Reshaping a nanobody against a HicB-like antitoxin

The target comes from a Rhodospirillales bacterium and is annotated as a HicB-like antitoxin domain: MHFYSFEVVIEKEAEDEGYFAWSPNLPGCVSQGGTIEEAKRRMREAVTQHLTTLRERGEAIPRNERRVHVEELTVGLR

The starting binder is a nanobody, numbered sequentially along its chain: QVQLVESGGGLVQAGGSLRLSCAVSGRTVSDFFMGWFRQAPGKEREFVAGIFGRRGLTYVADSAKGRFTISRDNAKNSVYLQMDSLKPEDTALYYCAARELKSYSNLYYEDKYDYWGQGTQVTVSS

Predicted complex (target, then binder):
Amino acid sequence: MHFYSFEVVIEKEAEDEGYFAWSPNLPGCVSQGGTIEEAKRRMREAVTQHLTTLRERGEAIPRNERRVHVEELTVGLR
Amino acid sequence: QVQLVESGGGLVQAGGSLRLSCAVSGRTVSDFFMGWFRQAPGKEREFVAGIFGRRGLTYVADSAKGRFTISRDNAKNSVYLQMDSLKPEDTALYYCAARELKSYSNLYYEDKYDYWGQGTQVTVSS
Repeated sequence: MHFYSFEVVIEKEAEDEGYFAWSPNLPGCVSQGGTIEEAKRRMREAVTQHLTTLRERGEAIPRNERRVHVEELTVGLR
Repeated sequence: QVQLVESGGGLVQAGGSLRLSCAVSGRTVSDFFMGWFRQAPGKEREFVAGIFGRRGLTYVADSAKGRFTISRDNAKNSVYLQMDSLKPEDTALYYCAARELKSYSNLYYEDKYDYWGQGTQVTVSS
């Protein structure tokens, strides 16, 4: 079994009723869901379908070699 | 009765530029995932660029990255493909396509799109 990792951004705009998921690595794979978990699950399905198609066509699966650290920084002002 | 009409194709020298337009009628352009595809003689139709979501997120295929830019103008209900540094290999019939919003999608593949224009020819001479 081969595993592949991709970055996924899950966001909700003020006028949206649910969450929207997309990937910087695979921008054509997108999903929507009423919860973050639903959007994430559906995103996995979209990504899996795309990677399966690439493999069936003998095309290279994109590699994400970037490592990302995101941190909330809180500062105070007097 | 959604209709997509492409324009802006033509003959251009290698290294030149063209701007393709896709006018959408019947529905608001931002209600769709919009894409550009192309088909060269003897080849399968392939994804070129897409724009989707209310924020207008964009994606350009590797073969066109750095040379082509997709954009959307909601006031004119249109999508554009700016093509720079054109090569003879870019010669193809270019199609605008639209996909209804769904719970998930793979916007890379033509069978995922619900509406198609008739295409505009781009010919790049050596």

The site spans target strands carrying F20, W22 and V30 to Q32, a loop at P27 and G28, and a helical face from R42 to R57. Everything here, structures and outcomes alike, is a model's unverified prediction.

Consider L101E and Y108V, both in the binder's CDR3. L101 grazes target Q32, while Y108 hydrogen-bonds to the target's G28 backbone and leans on H50. Relative to the starting design, predicted affinity is lowered. The model cannot place this variant reliably. Valine may be too short for the spot, though the new charge could also be responsible.

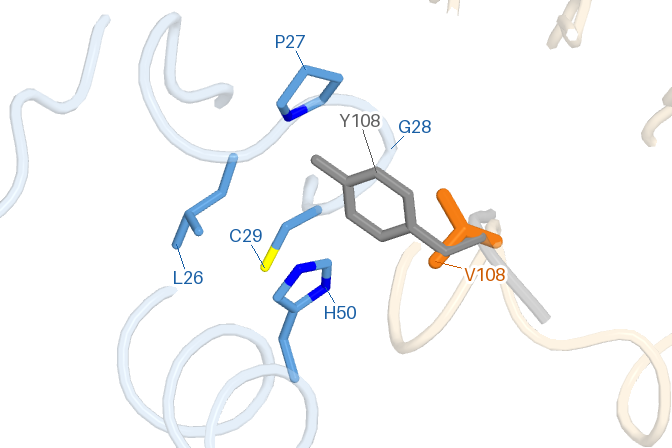
Y108V near target P27, G28 and H50, with the old side chain gray, the new one orange and target residues blue. In every panel, a dashed line is a polar contact in that particular model; the text follows the consensus of the predictions, so the two can differ.

S103E and S105G alter CDR3 serines that pair backbone to backbone with target Q32 and V30, respectively. Given both, the binder is expected to bind no differently. Both hydrogen bonds survive, as suits contacts that need no particular side chain, and E103 lies against target R42 as the serine did.

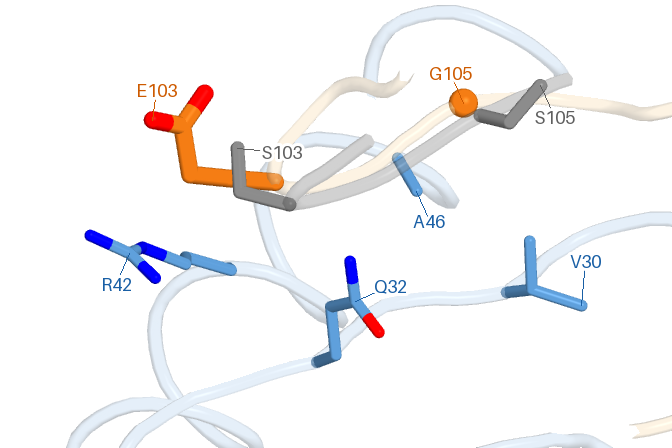
S103E and S105G beside target V30, Q32 and R42.

Y104F and Y109R replace CDR3 tyrosines. Y104 rests on target S31, R42 and A46; Y109 hydrogen-bonds to target H50 and lies along T53 and R57. The predicted call is worse, with no dependable pose. Arginine may be unwelcome beside target R57, but Y104's lost hydroxyl could matter too.

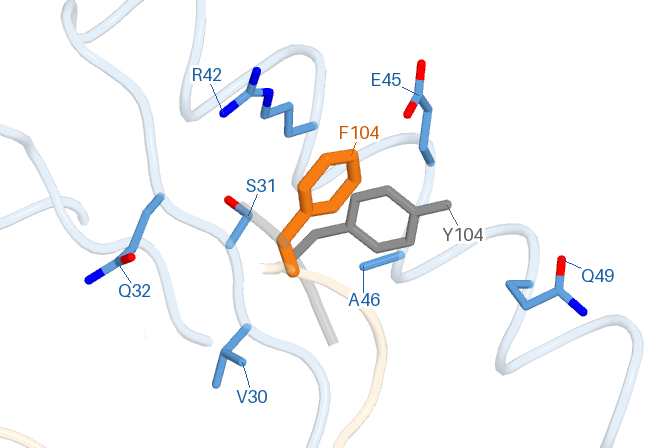
Y104F among target S31, R42, E45 and A46.

R54G removes a CDR2 side chain that brushes target E15 and D16, and Y109K replaces the ring on the target helix. This variant, set against the working design, is modelled as a weaker binder, and its position is uncertain. It plausibly has charge in the wrong places, removing a positive group near acids and adding one near target R57.

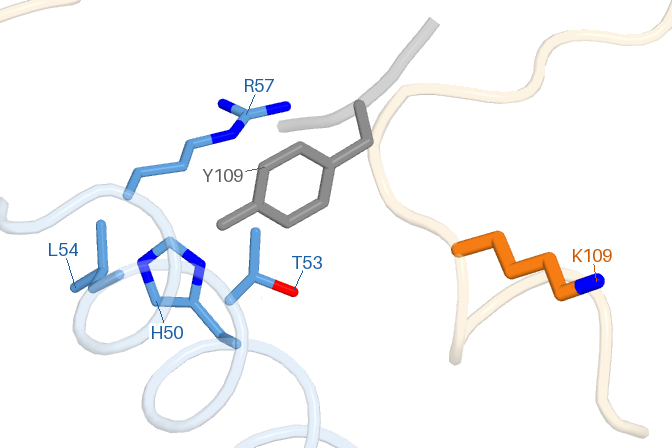
Y109K, laid onto the earlier design's pose, near target H50, T53 and R57.

F52L shrinks a CDR2 ring that touches target F20, P27 and V30, while Y109F removes the hydroxyl available to target H50. With these, predicted binding weakens and no convincing pose emerges. Both positions stay hydrophobic, so shape or hydrogen bonding may matter as well.

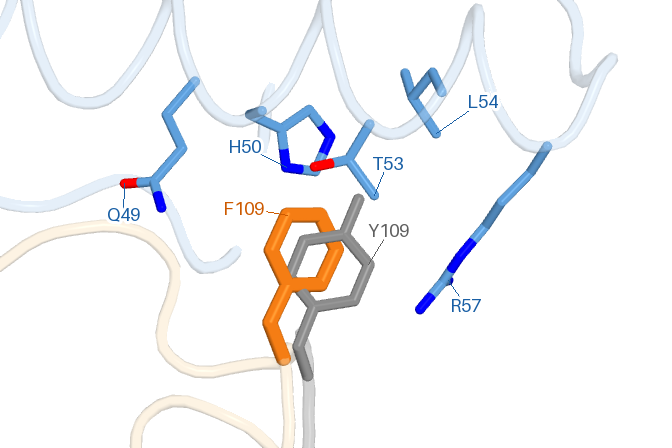
Y109F beside target H50, T53 and R57.

F52N puts a small polar group at that same hydrophobic patch, and R54K keeps the charge near target E15 and D16. The prediction: a worse binder, with no settled placement. Since lysine is the milder change, losing the ring is the likelier cause.

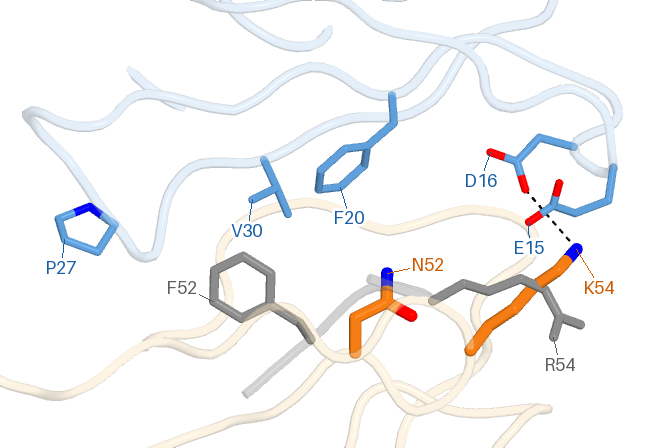
R54K and F52N with target E15, D16, F20, P27 and V30.

Consider R55N and Y108R. In CDR2, R55 forms salt bridges with target E11 and E13, while Y108 sits against target G28 and H50. Computed affinity is lowered, and the model finds no trustworthy arrangement. Asparagine cannot form salt bridges, and arginine may fit poorly where a ring lay.

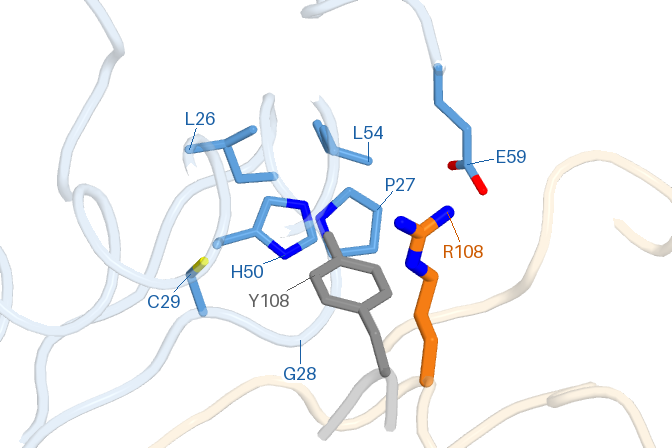
Y108R near target G28, H50 and L54.

F33A trims a CDR1 ring touching target F20 and V30, and Y108L gives up the hydrogen bond to target G28. If the binder is given both, it is predicted to bind better. A33 makes no lasting contact, L108 still touches G28, and the binder's Y104 now reaches target F20. Removing one ring may make room for another, though neither substitution is tested alone. Both carry forward into the working design.

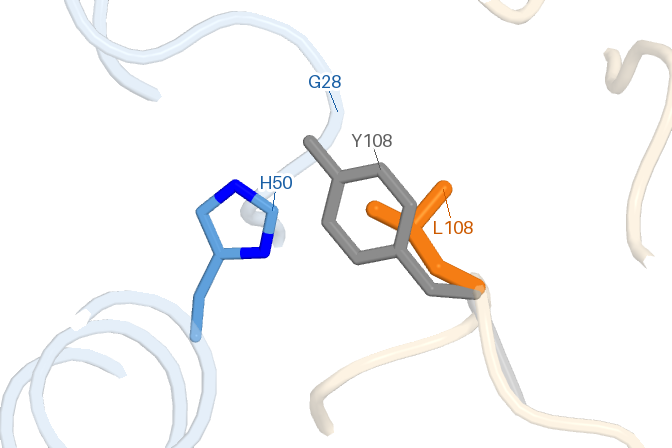
Y108L beside target G28 and H50, with the old binder laid onto the new pose.

Y104F and L107H come next. Y104 now lies across target F20 and V30 to Q32, and L107, also in CDR3, touches target V30. The predicted call is far worse, without a reliable pose. Polar histidine may suit V30 poorly, although this is also another setback involving Y104F.

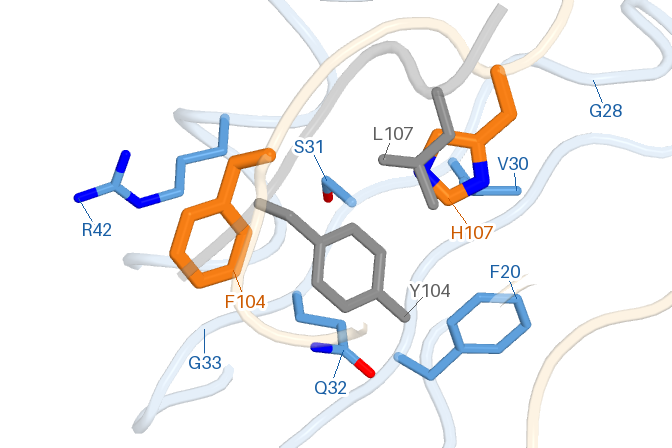
Y104F and L107H around target F20, V30, S31 and Q32.

N106D charges a CDR3 residue that pairs with the target's V30 backbone, touches A46 and hydrogen-bonds to Q49. Y109W enlarges a residue now hydrogen-bonded to target T53. This variant is modelled as a much weaker binder and cannot be placed with confidence. Burying a charge could be costly, as could fitting the larger ring.

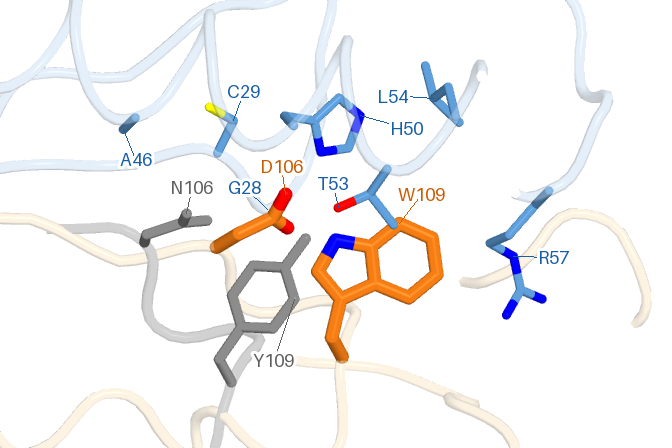
N106D and Y109W near target A46, H50 and T53.

S103A changes a serine whose backbone bonds to target Q32, and N106V removes the amide near target Q49. With this pair, predicted binding weakens. The pose shifts: V106 meets target C29, A46 and H50, A103 pairs with Q32, and the binder's Y104 leaves target F20 for the helix. The new hydrophobic contacts may not repay the lost hydrogen bonds in this setting.

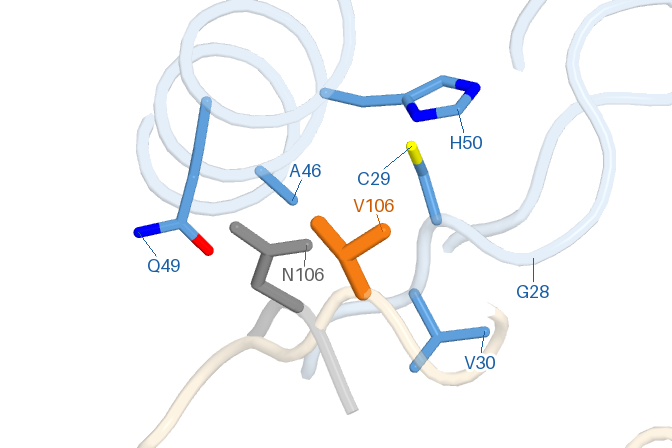
N106V among target C29, A46, Q49 and H50.

V29F enlarges a CDR1 residue with no regular target contact, and S103A again alters the serine beside target Q32. The prediction: a far worse binder. F29 also stays off the target, A103 only skims Q32, and the binder's R54 trades one salt bridge for another. These contacts do not explain so large a drop.

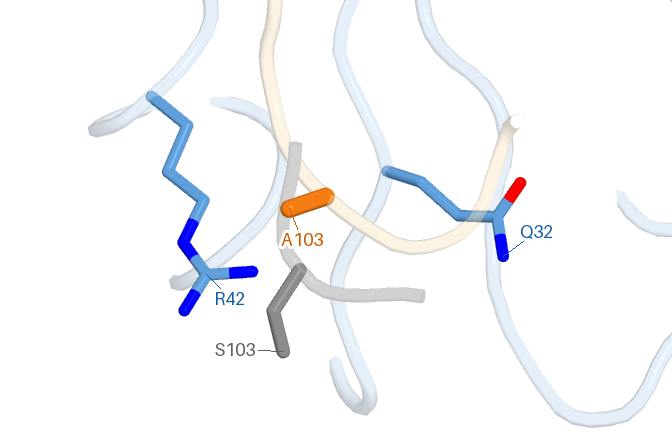
S103A near target Q32 and R42.

Consider N106V with E110P. N106 bonds to target V30 and Q49 in the working design, while E110, in CDR3, has no consistent target partner. Predicted affinity is sharply lowered, and the pose is unresolved. Proline restricts the backbone and might distort the binding loop.

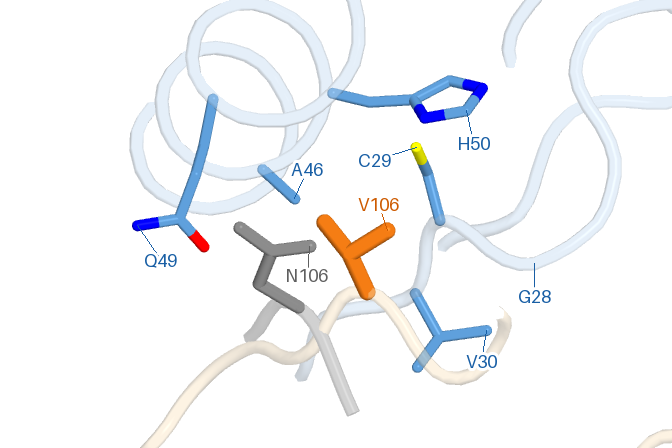
N106V near target V30, A46, Q49 and H50.

F52M swaps the ring on target F20 and V30 for a flexible chain, and Y109N shortens the residue bonded to target T53. Given these, the binder is expected to bind far worse. No credible pose appears. Both positions have now fared poorly with every replacement, suggesting their native rings matter, though each has always changed alongside something else.

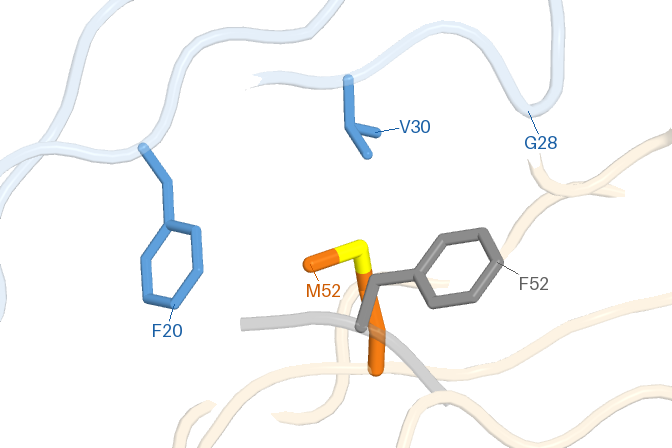
F52M beside target F20, G28 and V30.

G53V adds bulk to a CDR2 glycine that lightly touches target E13 and F20, while N106V again replaces the amide bonded to target Q49. The predicted call is far better. The pose shifts, with V106 nestled against target A46, Q49 and H50. V53 makes no persistent contact, but its neighbor F52 gains target C29, and R55 gains a salt bridge to target D16. Since N106V accompanies losses elsewhere, its value seems to depend on context; perhaps V53 reshapes CDR2 to favor a pose that suits it. Both substitutions join the working design.

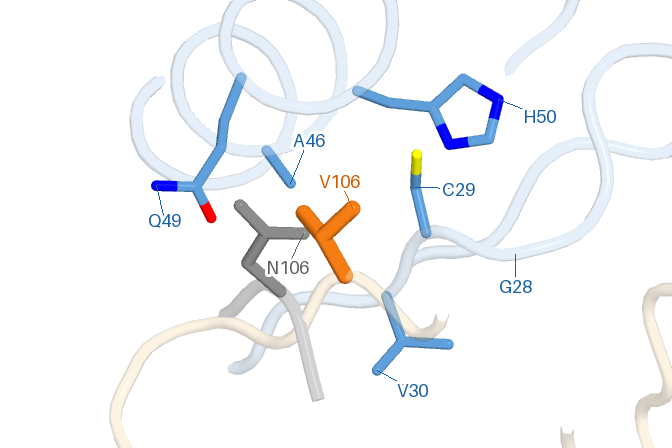
N106V with target V30, A46, Q49 and H50.

Y59H changes a CDR2 ring lying on target P27, G28 and H50, and K102R changes a CDR3 residue whose backbone bonds to target Q32. This variant is predicted to be an equivalent binder, so the working design stands. H59 retains only H50, R102 keeps the backbone bond, and the binder's D62 picks up target E59 and A60, possibly offsetting the loss.

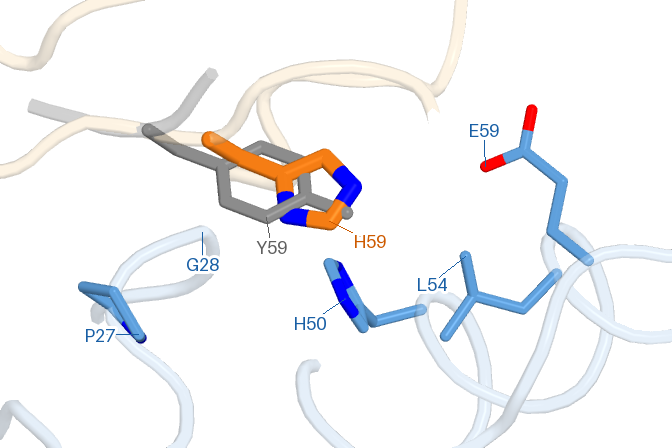
Y59H near target P27, G28 and H50.

The best design carries F33A, G53V, N106V and Y108L, and is predicted to bind far better than the start, with a confidently modelled interface: QVQLVESGGGLVQAGGSLRLSCAVSGRTVSDFAMGWFRQAPGKEREFVAGIFVRRGLTYVADSAKGRFTISRDNAKNSVYLQMDSLKPEDTALYYCAARELKSYSVLLYEDKYDYWGQGTQVTVSS

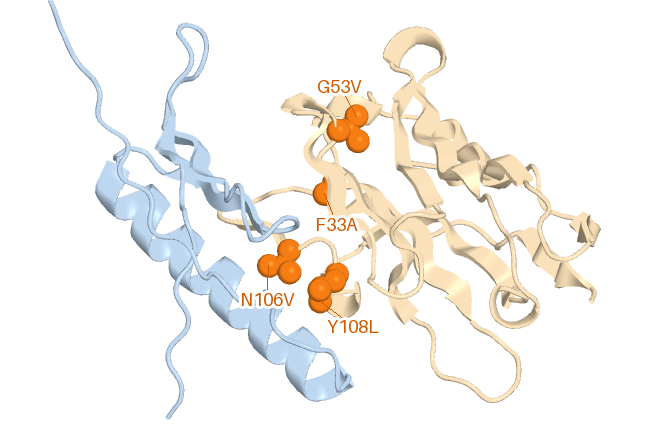
The final complex, with the target pale blue, the binder pale orange and side chains that differ from the start as orange spheres.

The predictions favor a binder whose CDR3 backbone pairs with target G28, V30 and Q32 through positions 107, 105 and 103. Side chains there have some freedom, since glutamate at 103 with glycine at 105 is tolerated, though both variants with alanine at 103 lose ground. Against the target helix, the model favors aliphatic residues: valine at 106 on A46, Q49 and H50 when accompanied by V53, and leucine at 108 on H50, T53 and L54, introduced with a small residue at 33.

The predictions also favor keeping the binder's tyrosines at 104 and 109 against the helix, F52 and L57 on the target's hydrophobic strand surface, and R55 facing target E11 and D16. They argue against replacing F52, Y104 or Y109, adding charge at 106, 108 or 109, or putting proline at 110. Because substitutions always come in pairs here, these preferences are firmer for combinations than for any single residue.